The surface this binder covers is a patch of loops, largely hydrophobic with a few polar and acidic side chains, near the C-terminal end of the target sequence. The target is a pentapeptide repeat-containing protein from Sphingomonas sp. ID1715, and the binder is a helical miniprotein of 68 residues.

Target sequence: MALALGGKAARDEWSASRQGWITNGEPRVELESLAFSGEDLRGFDFSRCRFNHCEFKSCDLRDVDFSQSIFRDCDLSGSNIKGASFYLADLAHDKNVLVGLRFDQTTNMELN

Starting binder: NPPSIRDLSPGDRAEINRLVEQVKPAIDAAAEGDFERAARLAKRAFRIRNRGDIDGMRRYLAEVRALI

The two are predicted to dock like this:
């Protein structure tokens, strides 16, 4: 999967793939049981994704676009989400772990 | 039709959005690092904004500041 390595090159390849999916009217991208813990994912376009049982523990998620994404049983604990967007995202699933997140007023918290 | 921010004049839309920009740092301070508390406080702010309730937003800003 193109996003497995992190970094700028992985971000650019993922973003290009996302443009193709969005243009073709494809449903939300389903991401199952992926472990990103400790990764630098700054600026990734994770909009309109469904994350099932995914781990984002202690990640650098600054400026990540999570708009309209759905999280089910995901662990984001300890991550830096300053500048990230959760615009219309769904974080309400009761098994999500959202402790120790680093956020401020730049984090878009207009949740669904 | 329920009241909406779409019913506001451009000037009134600018005013309620200006108030939201003041509410955000107040929520950050009141939440004291608790993301789920910040999210609950923010959800209420955006509901008030989306219905175009300028006076309600002014009251809410005062309420959030009192939590600090």
């Amino acid at each position: 999967m193109a996003l497995a390595l992190g970094g700028k090159a992985a971000r650019d390849e993922w973003s290009a793939s996302r443009q193709g999916w969005i243009t073709n009217g494809e449903p939300r991208v389903e991401l199952e049981s992926l472990a990103f813990s400790g990764e630098d994912l700054r600026g990734f376009d994770f909009s309109r994704c469904r994350f099932n049982h995914c781990e984002f523990k202690s990640c650098d998620l600054r400026d990540v676009d999570f708009s309209q994404s759905i999280f089910r049983d995901c662990d984001l604990s300890g991550s830096n989400i300053k500048g990230a967007s959760f615009y219309l995202a769904d974080l309400a699933h009761d098994k999500n772990v959202l402790v120790g997140l680093r956020f401020d007023q730049t984090t878009n918290m207009e949740l669904n | 039709n329920p009241p909406s921010i779409r019913d506001l004049s451009p000037g009134d839309r600018a005013e309620i959005n200006r108030l939201v920009e003041q509410v955000k740092p107040a929520i950050d301070a009141a939440a004291e690092g608790d993301f789920e508390r910040a999210a609950r406080l923010a959800k209420r702010a955006f509901r008030i904004r989306n219905r175009g309730d300028i006076d309600g937003m002014r009251r809410y800003l005062a309420e959030v500041r009192a939590l600090i």

All structures and binding effects here are model predictions, and experiments might show something different.

At the start, the binder's second helix makes most of the contacts. Its Phe35 lies among the target's Ile81, Leu91, Leu98, Leu101, Phe103 and Met109. Glu36 rests against Leu98, Ala38 against Phe103 and Met109, and Phe46 against Glu110, which also forms a salt bridge with Arg49. From the first helix, Asp28 meets Asp104. Throughout, residues numbered above 68 are the target's and the rest are the binder's. Each mutant is built on and compared with the reference, the best design so far.

The first mutant combines Asp34 to Val with Phe35 to Leu, and its predicted affinity is far lower. Asp34, in a binder loop, only grazes Phe103, whereas Phe35 fills a hydrophobic pocket. Leucine may be too small to replace the ring, but the mutant has no reliable modelled placement, so its contacts cannot be read.

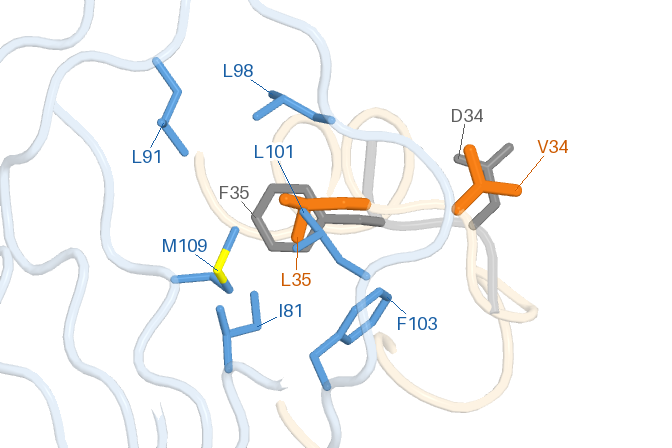
Phe35 to Leu and Asp34 to Val near Ile81, Leu91, Leu98, Leu101, Phe103 and Met109, with old side chains gray, new ones orange and target residues blue. In every panel, a dashed line is a polar contact in that particular model; the text counts only contacts that most of the models share.

Phe35 to Tyr with Asn50 to Asp comes out far behind in the prediction. Again the complex cannot be modelled with confidence. Asn50 has only marginal contact with Glu110. Tyrosine keeps the ring at 35 but adds a hydroxyl, which would probably be costly to bury among nonpolar side chains.

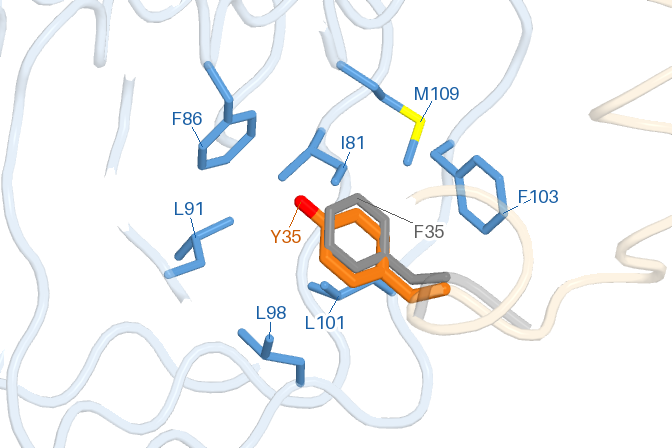
Phe35 to Tyr, overlaid on the earlier pose, among Ile81, Phe86, Leu91, Leu98, Leu101, Phe103 and Met109.

For Phe35 to His with Glu36 to Arg, the predicted effect is strongly negative. No dependable pose emerges. Histidine's smaller, polar ring seems a poor match for the pocket, though reversing the charge beside Leu98 could also contribute.

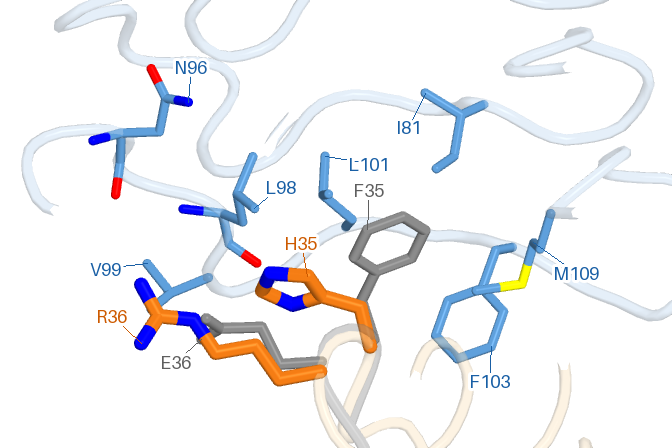
Phe35 to His and Glu36 to Arg, overlaid on the earlier pose, near Ile81, Leu98, Leu101, Phe103 and Met109.

Ala42 to Ile with Asn50 to Asp scores about level with the reference. Isoleucine settles against Met109, which alanine hardly reaches, while Asp50 has no lasting target contact. The starting design stays. Since Asp50 is tolerated here, tyrosine is the likelier cause of the earlier loss with that substitution.

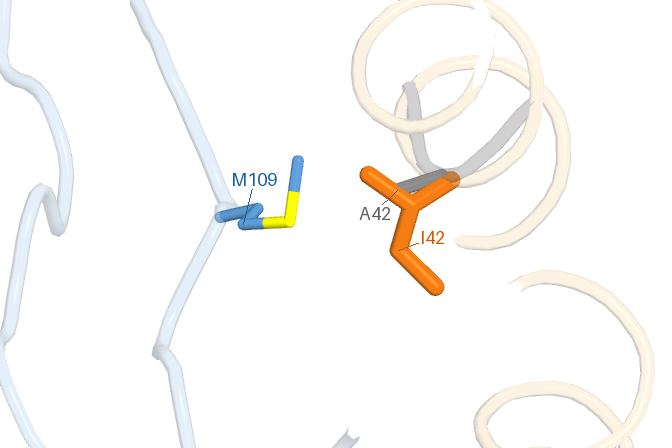
Ala42 to Ile beside Met109.

With Ala42 to Phe and Phe46 to Tyr, predicted affinity is higher. Phe42 lies against Met109, and aromatic rings generally pair well with methionine's sulfur. Tyr46 keeps the contact with Glu110, where a hydroxyl may suit the polar surroundings. Their contributions cannot be separated, and both enter the reference.

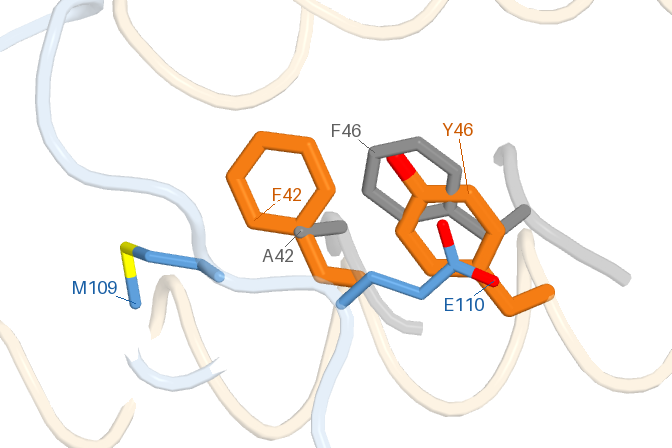
Ala42 to Phe and Phe46 to Tyr with Met109 and Glu110.

Pro25 to Ala with Asp28 to Phe comes out ahead in the prediction. In the reference, Asp28 rests against Gln105; the new ring spreads across Phe103, Asp104, Gln105 and Met109. It plausibly buries more surface while removing a negative charge near Asp104. Ala25 gives up proline's faint contact with Gln105 but may steady the first helix. Both are carried forward.

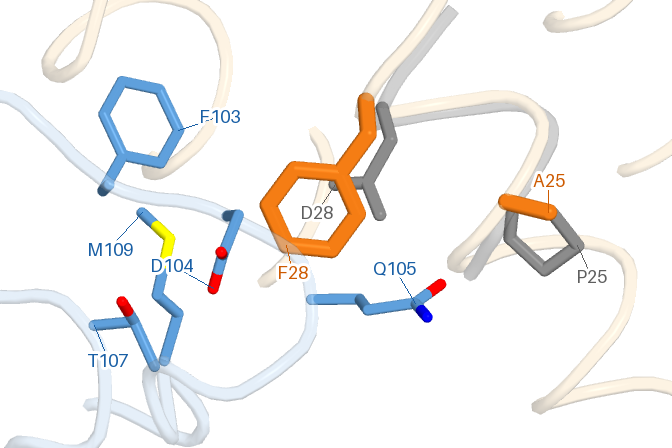
Asp28 to Phe and Pro25 to Ala near Phe103, Asp104, Gln105 and Met109.

Phe28 to Asp together with Ala39 to Met scores far below the reference. Ala39 only brushes Met109 and Leu111, while methionine reaches both of them plus Leu91 and Leu98. Position 28, however, shrinks back to touching only Asp104, acid against acid. Losing the ring appears to outweigh whatever methionine adds.

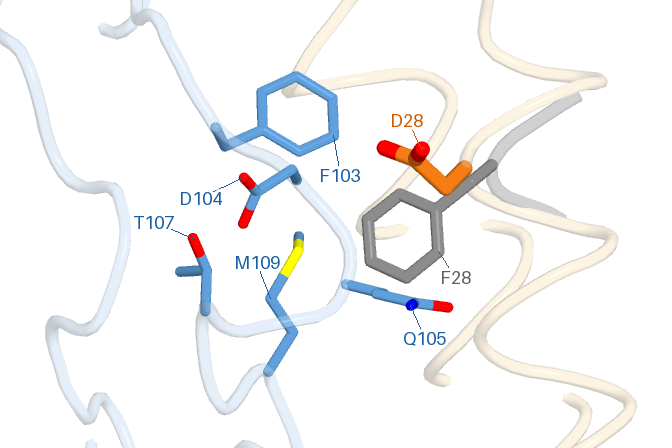
Phe28 to Asp beside Phe103, Asp104, Gln105 and Met109.

The predicted effect of Ala39 to Met with Ala45 to Leu is positive. Met39 extends to Leu91, Leu98 and Leu111, a natural setting for a flexible hydrophobic chain, although Phe28 and Ala38 lose their contacts with Met109. Position 45 stays clear of the target, so any help from leucine is probably indirect. This mutant becomes the reference, and it strengthens the case that Asp28 caused the preceding loss.

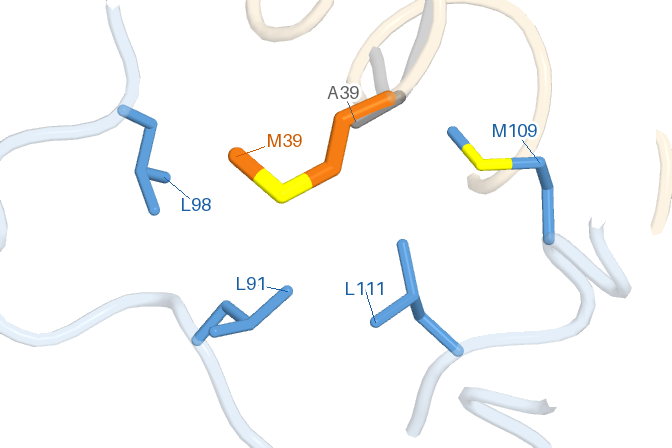
Ala39 to Met among Leu91, Leu98, Met109 and Leu111.

Glu36 to Asp with Tyr46 to Trp leaves predicted affinity essentially unchanged. Tryptophan keeps the Glu110 contact, adds one with Met109 and hydrogen-bonds to that residue's backbone, while the shorter Asp36 nearly loses Leu98. A gain and a loss may cancel, or both may be unimportant. Neither substitution is kept.

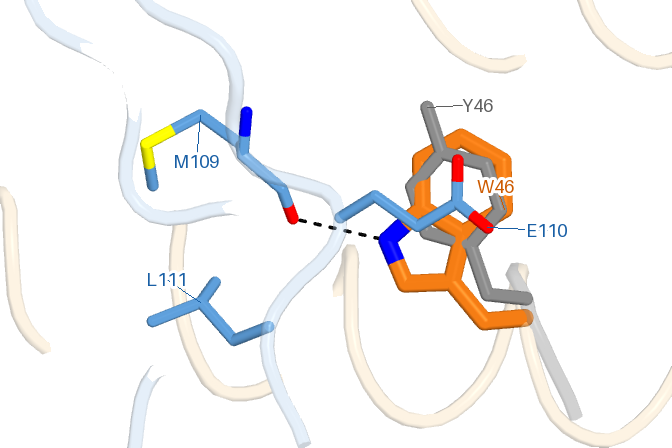
Tyr46 to Trp beside Met109, Glu110 and Leu111.

Glu36 to Thr with Arg49 to Tyr comes out behind in the prediction. Threonine scarcely reaches Leu98, and Tyr49 leaves the interface, ending the salt bridge to Glu110. A shortened residue 36 is tolerated in the previous mutant, so the missing charge pair is the stronger suspect.

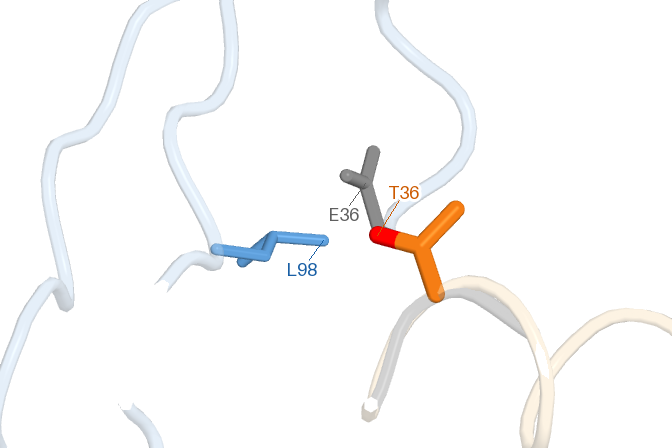
Glu36 to Thr next to Leu98.

Predicted affinity is lower for Phe28 to Asn with Asp34 to Ser. Asparagine retains Gln105 but lets go of Phe103 and Asp104, while Ser34 skims Phe103 as aspartate does. Elsewhere, Ala38 regains Met109 and Met39 loses Leu91. Asparagine is neutral, which suggests that the ring at 28 offers more than the removal of a charge.

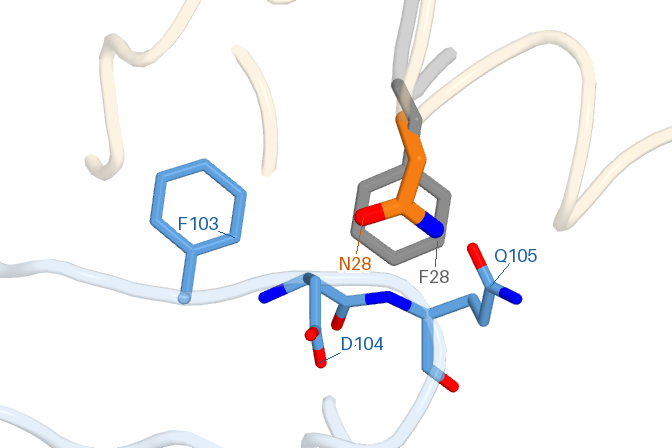
Phe28 to Asn near Phe103, Asp104 and Gln105.

Val23 to Thr with Gly33 to Asp makes no appreciable difference to the prediction. Position 23 is away from the target in either form, and Asp33, like glycine, sits at the fringe of Leu101 and Phe103. These positions seem able to accept polar groups, and the reference stands.

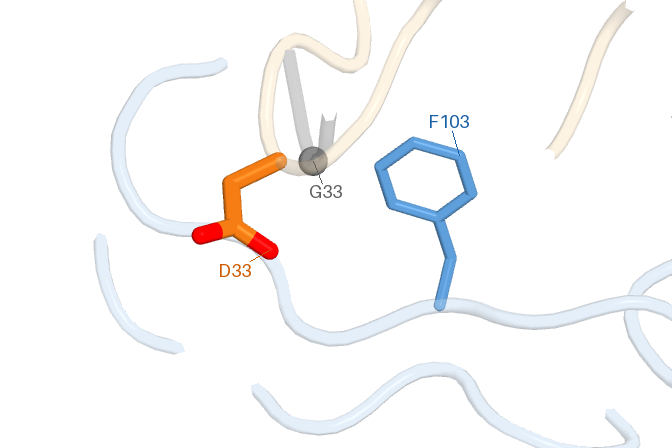
Gly33 to Asp near Phe103.

Gly33 to Ile with Phe35 to Val scores well below the reference, by a large margin. Valine still touches Leu98, Leu101 and Phe103 but falls short of Ile81, Leu91 and Met109, so hydrophobicity without reach seems insufficient. Ile33 keeps only a faint contact with Phe103, and its branched side chain might also strain the binder's loop.

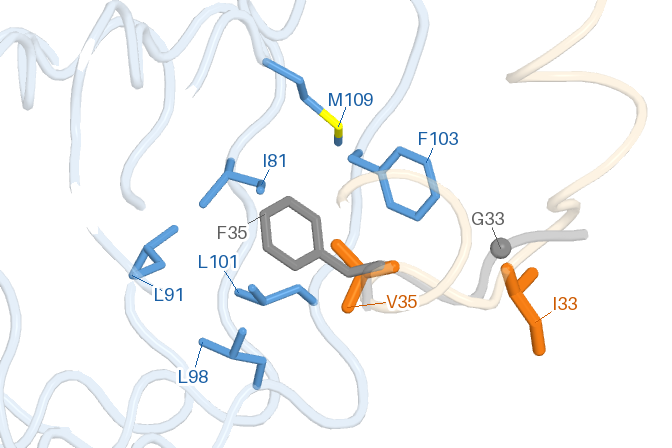
Phe35 to Val and Gly33 to Ile with Ile81, Leu91, Leu98, Leu101, Phe103 and Met109.

Phe28 to Arg with Tyr46 to His has a strongly negative predicted effect. The ring covering Phe103, Asp104 and Gln105 is gone, and the one against Glu110 becomes smaller and more polar. Arginine might be expected to pair with Asp104, but the binder's placement is too uncertain to show this or to divide the blame.

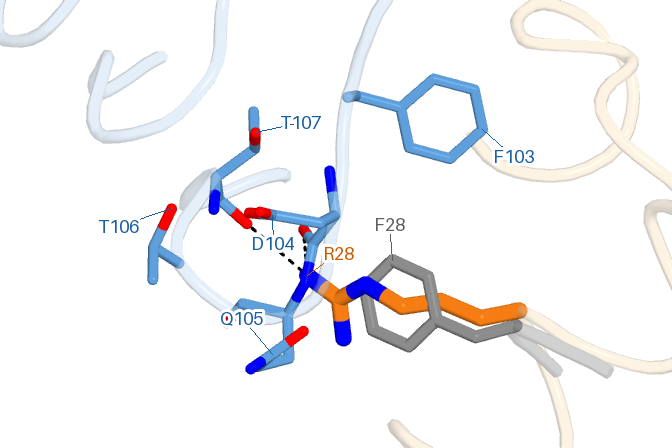
Phe28 to Arg near Phe103, Asp104 and Gln105.

For Ala38 to Leu with Met39 to Val, predicted affinity is much lower. Leu38 adds Met109 to alanine's contact with Phe103, but Val39 holds only Leu111 and loses Leu91 and Leu98. Valine is probably too short, and it favors helices less than methionine does. Crowding by Leu38 is also possible.

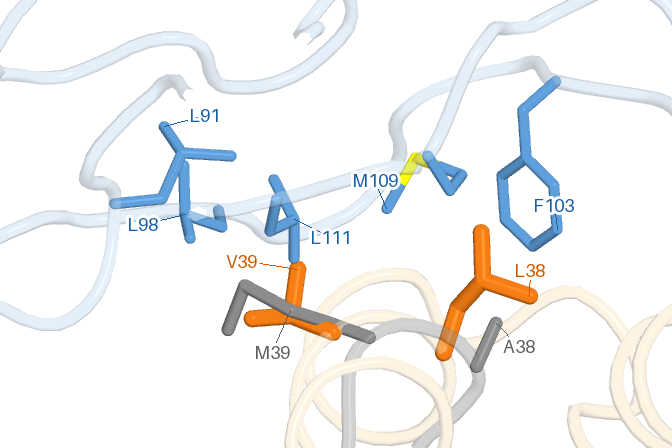
Ala38 to Leu and Met39 to Val with Leu91, Leu98, Phe103, Met109 and Leu111.

Met39 to Trp with Lys43 to His falls behind the reference in the prediction. Tryptophan keeps methionine's partners and adds Ala92. Lys43 lightly touches Ala92, Leu111 and Asn112, and histidine retains only the last. The contacts do not readily explain the loss, though a rigid indole may fit less comfortably than methionine.

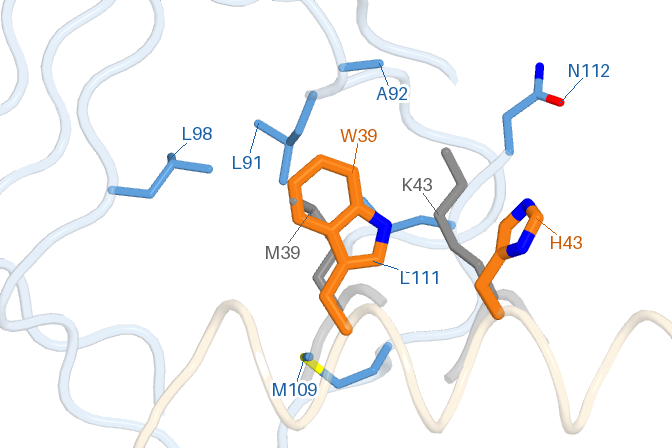
Met39 to Trp and Lys43 to His near Leu91, Ala92, Leu98, Leu111 and Asn112.

Glu36 to Ile with Arg49 to His comes out far behind in the prediction. Isoleucine preserves the Leu98 contact, but histidine, short and mostly uncharged, no longer engages Glu110. This again points to the salt bridge, although Ile36 may carry a cost of its own.

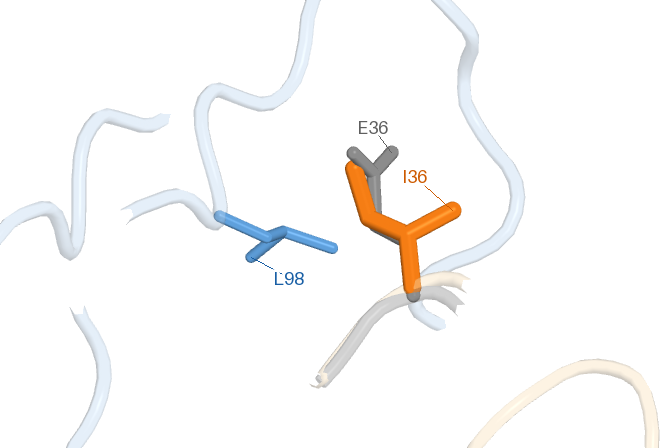
Glu36 to Ile against Leu98.

The predicted effect of Tyr46 to Glu with Arg49 to Glu is strongly negative. Both positions lose Glu110, as expected if like charges repel, and Glu46 merely brushes Leu111. The binder's Lys24 forms a salt bridge with Glu110 instead, and Phe28 and Ala38 regain Met109, but these gains do not compensate.

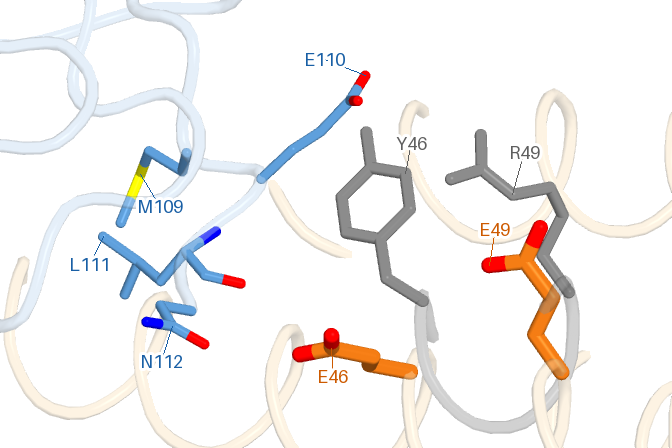
Tyr46 to Glu and Arg49 to Glu near Met109, Glu110, Leu111 and Asn112.

The best design overall is therefore the mutant that introduces Met39 and Leu45, which also carries Ala25, Phe28, Phe42 and Tyr46. It scores far above the start in the prediction, and its interface is modelled with confidence.

Final binder: NPPSIRDLSPGDRAEINRLVEQVKAAIFAAAEGDFERAMRLFKRLYRIRNRGDIDGMRRYLAEVRALI

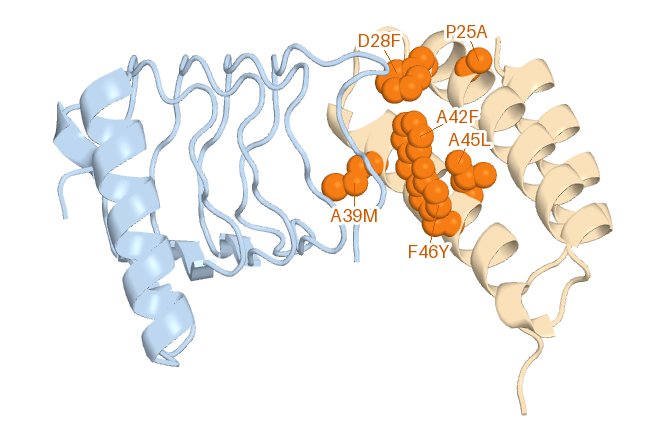
The final complex, with the target pale blue, the binder pale orange and side chains that differ from the start as orange spheres.

The predictions favor a binder that covers this target's hydrophobic loops with well-fitted side chains, though substitutions come in pairs and individual roles remain inferences. At the center is Phe35, in the pocket of Ile81, Leu91, Leu98, Leu101, Phe103 and Met109; every mutant with a smaller or more polar residue there falls far behind. Around it, the predictions favor phenylalanine at 28 across Phe103, Asp104 and Gln105, a long, flexible methionine at 39 against Leu91, Leu98 and Leu111, and phenylalanine at 42 on Met109. The best design keeps a small Ala38 beside Phe103 and Glu36 beside Leu98. At Glu110, the favored combination is a large aromatic residue at 46, tyrosine or possibly tryptophan, and arginine at 49 for the salt bridge. The changes to avoid are replacing Phe35, putting polar or charged residues at 28, using valine or tryptophan at 39, removing Arg49, and placing acids at 46 and 49, opposite Glu110.